Side-chain replacements in an antibody Fv against a ParE toxin

The starting design was an antibody Fv modelled against the ParE toxin of the parDE type II toxin-antitoxin system from Cyclonatronum. It sat across a mostly helical face and the neighbouring N-terminal strand. The structures and binding effects described here all came from computation rather than measurement.

Target: MRVTFQPAAQKEMFESVAYYEQKDHGLGSKFLYEIDSTLSLISAYPESGTLLNAYARRVLLKGFPFGVVYRIYNNQIVILAIMHLRRKPNYWVKRS

Starting design: VH: EVQLVESGGGLVQPGGSLRLSCAASGYTFDIYTMNWVRQAPGKGLEWVGDIDPEDGSTNYNQNFKDRFTISRDKSKNTAYLQMNSLRAEDTAVYYCARPLLALPPFNALRYWGQGTLVTVSS VL: DIQMTQSPSSLSASVGDRVTITCRASESLSYDGYSGLNWFQQKPGKAPKLLIYSAYILESGVPSRFSGSGSGTDFTLTISSLQPEDFATYYCHQGLKSPWAFGQGTKVEIK

Co-folded model of the target and the binder:
Amino acid sequence: MRVTFQPAAQKEMFESVAYYEQKDHGLGSKFLYEIDSTLSLISAYPESGTLLNAYARRVLLKGFPFGVVYRIYNNQIVILAIMHLRRKPNYWVKRS
Amino acid sequence: EVQLVESGGGLVQPGGSLRLSCAASGYTFDIYTMNWVRQAPGKGLEWVGDIDPEDGSTNYNQNFKDRFTISRDKSKNTAYLQMNSLRAEDTAVYYCARPLLALPPFNALRYWGQGTLVTVSS
Amino acid sequence: DIQMTQSPSSLSASVGDRVTITCRASESLSYDGYSGLNWFQQKPGKAPKLLIYSAYILESGVPSRFSGSGSGTDFTLTISSLQPEDFATYYCHQGLKSPWAFGQGTKVEIK
């Protein structure tokens, strides 16, 4: 199943990668590796994520305080947010 | 673990044809583009083209567009490079490579096969 | 199409030297504060190995003596203290806009 990013989610991912890379060389890459692994899991098991509302699901990243928020739409997985878990819970809901 | 294995290289005469294969494993084949990159002996890297395995859409380096065709078989997790009307300058090692993510600007080719040698000689 | 130009084409250096390689793109590689510029290392008989992506992000397992900088059209790969295993050919690559492109390569040789 094809995976696509909402532009705001892609921006969040890039910002988080840059943040972690500034903290420690190679940490941005480790964050992206966990994103890649999580996307592979979501693609293989699209309904495995925890439901957040009527349409959106979340899978937590291993080793980072982030969740991948997504929906299934038109036989595609659409990434709605790369969400730090301390953000307001529903800030992404208008991104459908 | 992600693995890419090229095969199908060999010796071929000018004007001949050859089909290369790239067998992929260790990830969900459909969500990442597959790229072909070649390297002539003593020369630099040259991108040949890519394919989106989900819908089969392709992009090519214009130098190869009329002679080379990229395809895939989703059931075999395999991409192909069909090379026609081969010339001596097509002699190269051919690699397949997958990006970390299929999205610009993350089209960084993180995973590579070992390469397969194509020799075009009389 | 975006053209990628590396400088120099080759260089000779000793173990412990600081090595700098530059790459220029014919148009900006910026995308929302991210750069579509990647660096690869290749040793003879081996496939290329990703070193750096987004101009400055170090790939997993790459030593911290490697660093990247730059934005827009001008980029630099630096090896702060050259080691014996660093003698190789280095390529820049743009992954922002199809058709993708590599620079012509920079061969780093032992002096």
């Amino acid at each position: 199943m094809r995976v696509t990013f909402q532009p705001a989610a892609q921006k969040e991912m890039f910002e988080s990668v840059a943040y972690y890379e500034q903290k420690d060389h190679g940490l941005g890459s480790k964050f992206l590796y966990e994103i890649d692994s999580t996307l592979s899991l979501i693609s293989a098991y699209p309904e495995s994520g925890t439901l957040l509302n009527a349409y959106a699901r979340r899978v937590l990243l291993k080793g980072f305080p982030f969740g991948v928020v997504y929906r299934i739409y038109n036989n595609q997985i659409v990434i709605l947010a790369i969400m730090h878990l301390r953000r307001k819970p529903n800030y992404w809901v208008k991104r459908s | 673990e992600v693995q890419l294995v090229e095969s199908g290289g060999g010796l071929v005469q000018p004007g001949g044809s050859l089909r290369l294969s790239c067998a992929a494993s260790g990830y969900t084949f459909d969500i990442y583009t597959m790229n072909w990159v070649r390297q002539a002996p003593g020369k630099g890297l040259e991108w040949v083209g890519d394919i989106d395995p989900e819908d089969g859409s392709t992009n090519y380096n214009q130098n190869f567009k009329d002679r080379f065709t990229i395809s895939r078989d989703k059931s075999k997790n395999t991409a192909y490079l069909q090379m026609n009307s081969l010339r001596a300058e097509d002699t190269a090692v051919y690699y397949c490579a997958r990006p970390l993510l299929a999205l610009p600007p993350f089209n960084a080719l993180r995973y590579w096969g070992q390469g397969t040698l194509v020799t075009v000689s009389s | 199409d975006i053209q990628m130009t590396q400088s120099p084409s080759s260089l000779s250096a000793s173990v412990g030297d600081r090595v700098t390689i530059t790459c220029r793109a014919s148009e900006s590689l910026s995308y929302d504060g991210y750069s579509g510029l990647n660096w690869f290392q290749q040793k003879p008989g081996k496939a290329p190995k990703l070193l750096i992506y987004s101009a400055y992000i170090l790939e997993s397992g790459v030593p911290s003596r490697f660093s990247g900088s730059g934005s827009g059209t001008d980029f630099t790969l630096t090896i702060s203290s050259l080691q014996p295993e660093d003698f190789a050919t280095y390529y820049c690559h743009q992954g922002l806009k199809s058709p993708w492109a590599f620079g012509q390569g920079t061969k780093v040789e032992i002096k």

Binder residues carry H: or L: for the heavy or light chain and are numbered sequentially along each; unprefixed residues belong to the target. CDR-H3 lay against Phe5, Met13, Phe14 and Leu32, with H:Arg98 forming a salt bridge to Asp36. CDR-H1 reached Val3, Asp36, Ser40 and Ser43, CDR-H2 met Arg2, and the light chain covered Phe14, Val17, Glu21 and Ser29. Each variant was built on the baseline, the best design up to that point, and compared with it.

The first variant combined H:D52Q and L:Y34N. H:Asp52 had formed a salt bridge with Arg2, and L:Tyr34 in CDR-L1 had packed against Phe14. The pair raised predicted affinity and became the baseline. The glutamine only grazed Arg2, while the asparagine still met Phe14. That salt bridge appeared dispensable, but the contacts did not explain the gain.

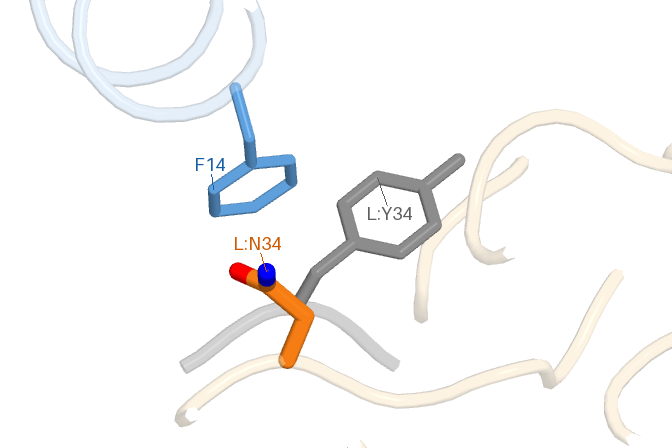
L:Y34N beside Phe14, with the old side chain in gray, the new one in orange and target residues in blue. Only one of the repeated predictions is pictured each time, with dashes for its possible hydrogen bonds; the text goes by what most predictions agree on, which may be fewer bonds.

H:I31L was tried with H:L100H. H:Ile31 in CDR-H1 had rested on Val3, Leu39 and Ser43, and H:Leu100 in CDR-H3 on Leu32. The prediction showed essentially no change, and the baseline stayed. The leucine now met Ser40 and the histidine Tyr33. L:Tyr56 gained Ala18, while losses included the H:Arg98 salt bridge, suggesting a rearrangement with little net effect.

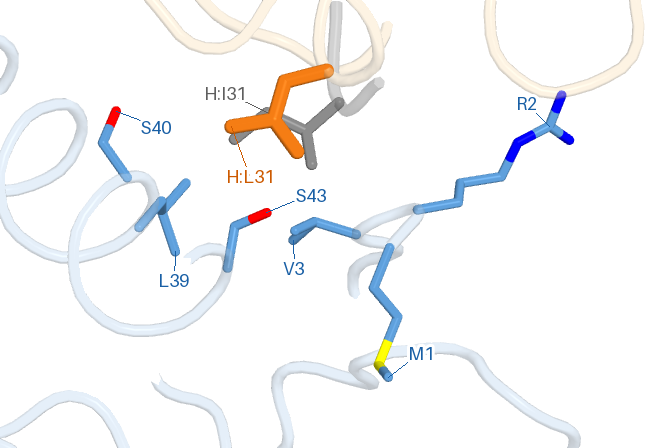
H:I31L with Val3, Leu39, Ser40 and Ser43.

H:Y27L and H:Y32F both altered CDR-H1, where H:Tyr27 had brushed Ser40 and H:Tyr32 had hydrogen-bonded to Asp36. They made for a far worse predicted binder. The leucine remained marginal, the phenylalanine scarcely reached Asp36, and H:Thr28 lost its hydrogen bond to the Ser40 backbone. Removing the hydroxyl that partnered Asp36 was a plausible cause, though neither replacement was tested alone.

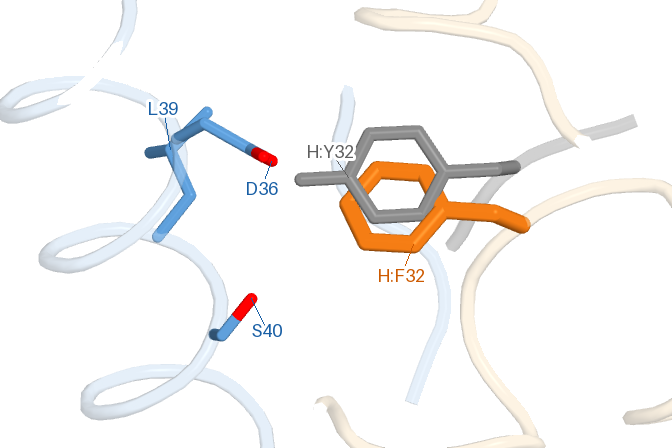
H:Y32F with Asp36, Leu39 and Ser40.

H:I31D put an acid in place of the isoleucine lying on Val3, Leu39 and Ser43. Its computed affinity came out far behind the baseline. The model could not place this variant reliably, so no new contacts could be assigned. Burying a charge against a largely nonpolar patch was probably costly, whereas leucine had been tolerated in the earlier pair.

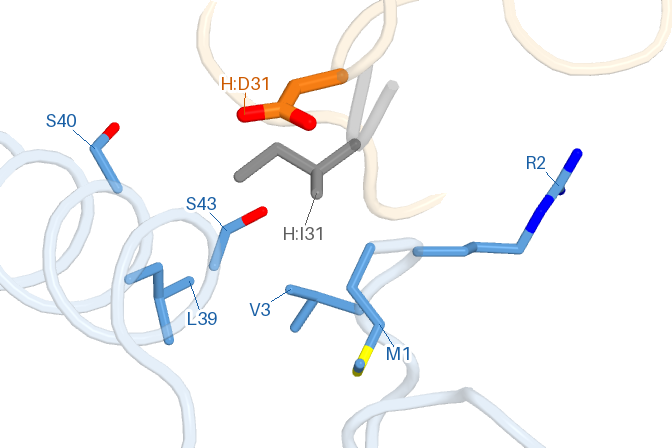
H:I31D with Val3, Leu39 and Ser43.

H:Y27N and L:Y56L replaced two peripheral tyrosines, the first skimming Ser40 and the second, in CDR-L2, skimming Ala18 and Glu21. Together they lowered predicted affinity. The asparagine hardly reached Ser40 and Ala44, and the leucine held no lasting contact. Although L:Tyr53 gained a bond to the Ser29 backbone, the H:Thr28 bond went, as did packing on Leu39 and Val17. Either tyrosine may have supported its loop.

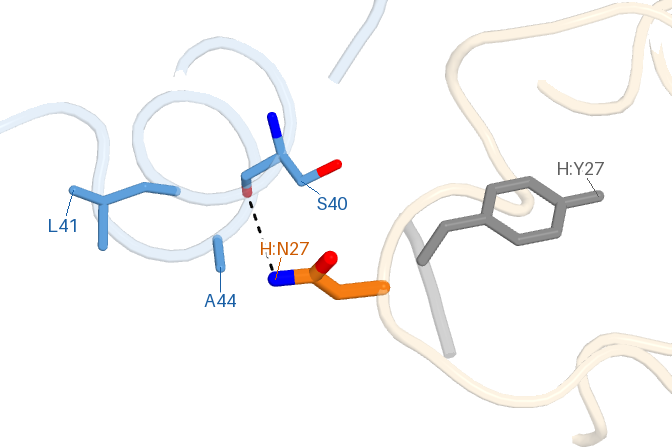
H:Y27N with Ser40, Leu41 and Ala44.

H:A102F and H:F106Y came together in CDR-H3. H:Ala102 had made no consistent contact, while H:Phe106 had covered Met13, Phe14, Val17 and Leu32. The result was a predicted improvement, and both were carried forward. H:Phe102 packed against Val3, Phe5 and Leu39, and H:Tyr106 kept all its predecessor's partners. L:Asp32 took over from L:Asn34 at Phe14, and L:Ser60 reached Tyr33. Filling the hydrophobic patch probably helped, but the two contributions were not separated.

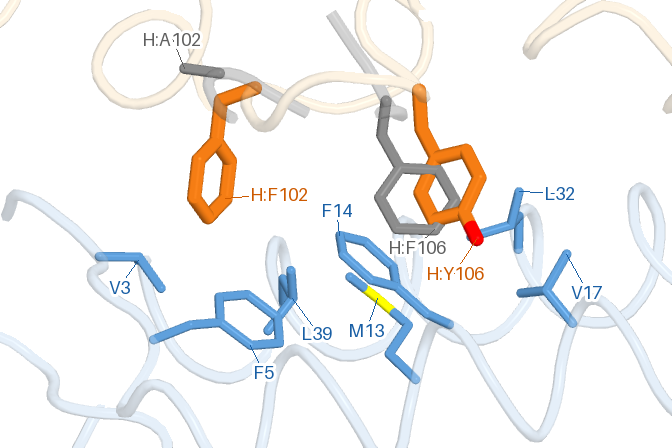
H:A102F and H:F106Y among Val3, Phe5, Met13, Phe14, Val17, Leu32 and Leu39.

H:E54H replaced a CDR-H2 glutamate that had rested on Met1. The modelled binder was about as good as before, and the baseline stayed. The histidine lay against Arg2, and H:Asp55 lost its salt bridge there. Charge pairing at this probably exposed terminus seemed to count for little.

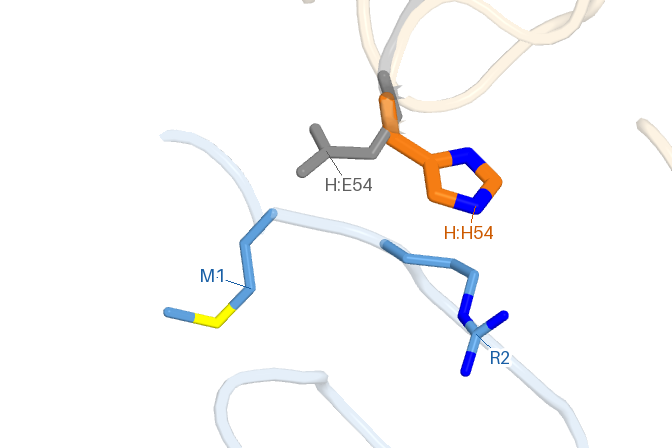
H:E54H with Met1 and Arg2.

H:L101Y was paired with L:Y56F. H:Leu101 in CDR-H3 had nestled among Met13, Leu32, Ile35 and Asp36, and L:Tyr56 had touched Glu21. Predicted affinity came out far behind. The new tyrosine lost Ile35, the phenylalanine added Ala18, and H:Thr28 and H:Glu54 lost their contacts. A bulky polar ring may have fitted the leucine's site poorly and displaced the heavy chain, though the light-chain replacement could have contributed.

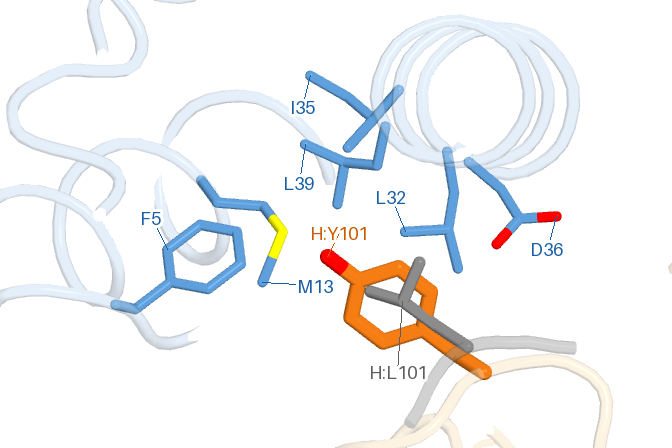
H:L101Y with Met13, Leu32, Ile35 and Asp36.

H:T28L replaced the threonine that had bonded to the Ser40 backbone and touched Ser43. Computed affinity stayed near baseline, and the replacement was not kept. The leucine packed on both serines, L:Ile57 gained Ser29, and H:Glu54 left Met1. Packing apparently compensated for the hydrogen bond, so that bond's loss alone was unlikely to explain the earlier setbacks.

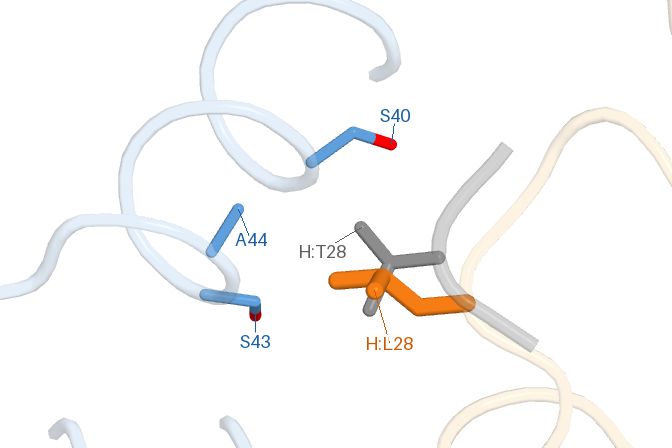
H:T28L with Ser40, Ser43 and Ala44.

L:E59D shortened a CDR-L2 glutamate that had both hydrogen-bonded to Tyr33 and packed against it. This was a predicted improvement and entered the baseline. The aspartate kept the bond without the packing. A shorter side chain may have given up less flexibility to make that bond, but the contacts alone did not account for the gain.

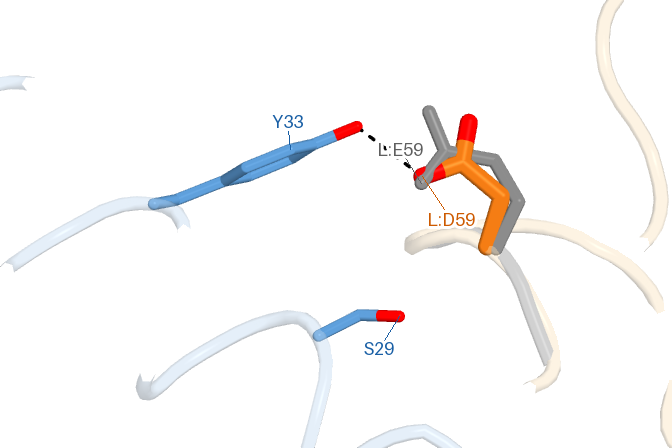
L:E59D with Ser29 and Tyr33.

H:L103V trimmed the CDR-H3 leucine lying on Phe5 and Gln10. It made for an essentially unchanged predicted binder and was set aside. The valine kept both partners and added Met13 and Phe14. Either aliphatic side chain seemed to suit the site, and touching more residues brought no evident advantage.

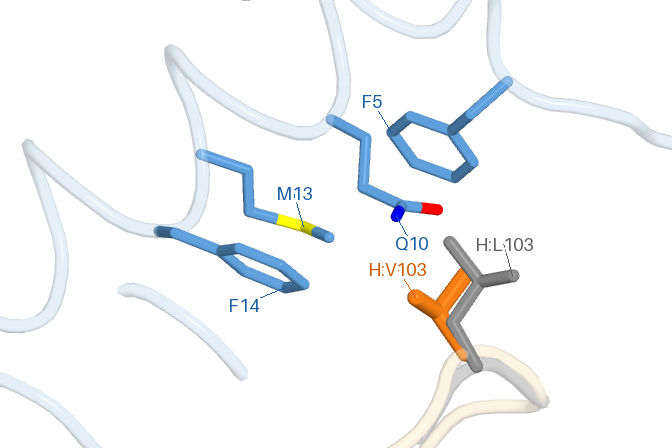
H:L103V with Phe5, Gln10, Met13 and Phe14.

H:D30E and H:E54D adjusted the lengths of two acids. H:Asp30 in CDR-H1 had grazed Met1, and H:Glu54 in this baseline had leaned on Arg2. Predicted affinity came out about even, and neither was retained. H:Glu30 hydrogen-bonded to the Met1 backbone and H:Asp54 stayed against Arg2. A bond to a possibly mobile chain end may have been worth little.

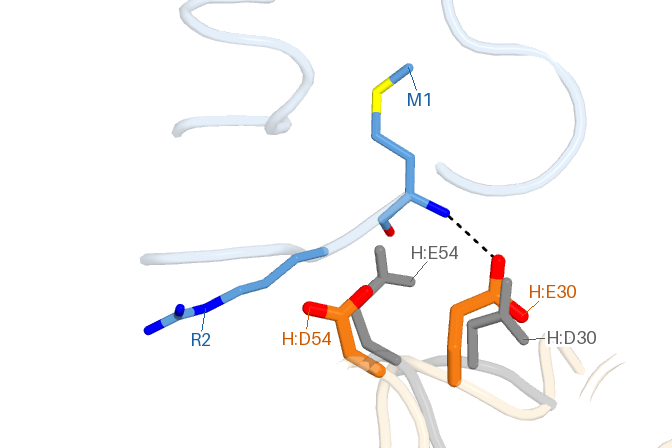
H:D30E and H:E54D with Met1 and Arg2.

H:E54D was then tried alone, again replacing the glutamate against Arg2. It held predicted affinity near baseline and was not adopted. The aspartate added a salt bridge to Arg2, whose benefit was perhaps offset by the cost of stripping water from both charges.

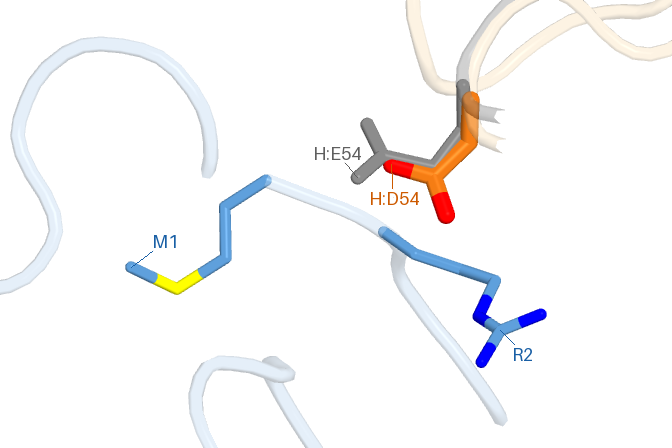
H:E54D with Met1 and Arg2.

H:E54D was also combined with H:L103V, replacing the residues on Arg2 and on Phe5 and Gln10. The prediction showed no real change, so the baseline stood. The salt bridge and the valine's extra contacts both reappeared, suggesting that the two sites behaved independently.

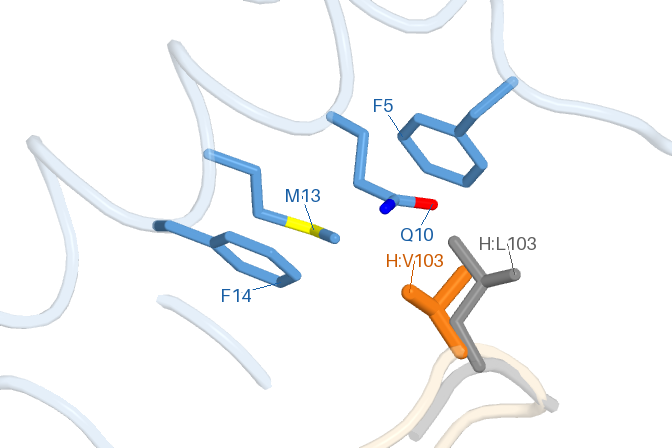
H:L103V with Phe5, Gln10, Met13 and Phe14.

H:F102R exchanged the ring on Val3, Phe5 and Leu39 for a charged side chain. It made for a worse predicted binder. The arginine bonded to the Val3 backbone but gave up the ring's packing. H:Ile31 also lost Val3, and H:Leu101 lost Met13 and Ile35, although L:Ile57 gained Val17. One hydrogen bond apparently could not replace hydrophobic coverage of this patch.

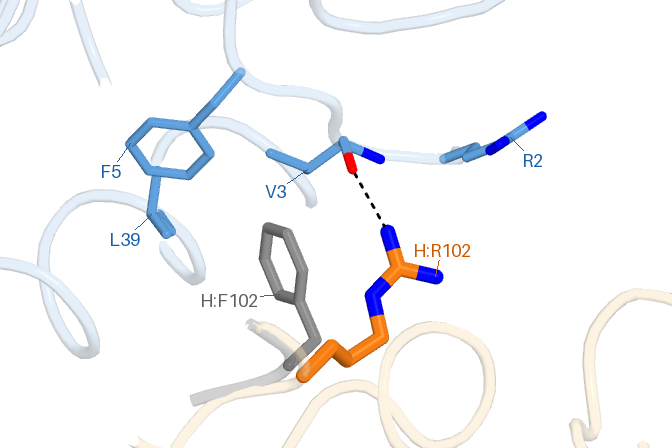
H:F102R with Val3, Phe5 and Leu39.

The best design overall carried H:D52Q, H:A102F, H:F106Y, L:Y34N and L:E59D. It was predicted to bind far better than the start, with a confidently modelled interface.

Final design: VH: EVQLVESGGGLVQPGGSLRLSCAASGYTFDIYTMNWVRQAPGKGLEWVGDIQPEDGSTNYNQNFKDRFTISRDKSKNTAYLQMNSLRAEDTAVYYCARPLLFLPPYNALRYWGQGTLVTVSS VL: DIQMTQSPSSLSASVGDRVTITCRASESLSYDGNSGLNWFQQKPGKAPKLLIYSAYILDSGVPSRFSGSGSGTDFTLTISSLQPEDFATYYCHQGLKSPWAFGQGTKVEIK

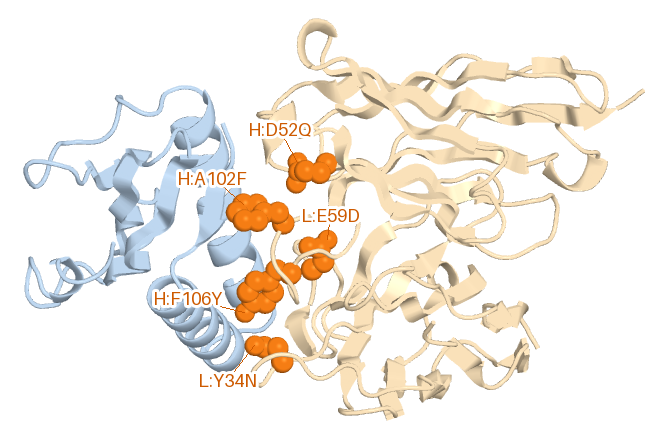
The whole final complex, with the target in pale blue, the binder in pale orange and side chains that differ from the start as orange spheres.

For this target, the predictions favored a hydrophobic centre: an aliphatic residue at H:31 and phenylalanine at H:102 over Val3 and Leu39, leucine at H:101 between Met13 and Ile35, leucine or valine at H:103 on Phe5, and an aromatic ring at H:106 over Met13, Phe14, Val17 and Leu32. Around it, the best model paired H:Tyr32 and H:Arg98 with Asp36, L:Tyr53 with Ser29, and a short acid at L:59 with Tyr33. H:28 and H:54 tolerated other side chains, and extra polar bonds to Met1 or Arg2 brought no predicted gain. The predictions argued most directly against aspartate at H:31 and arginine at H:102. Less certainly, because the evidence came from paired replacements, they argued against enlarging H:Leu101 or removing the tyrosines at H:27, H:32 and L:56.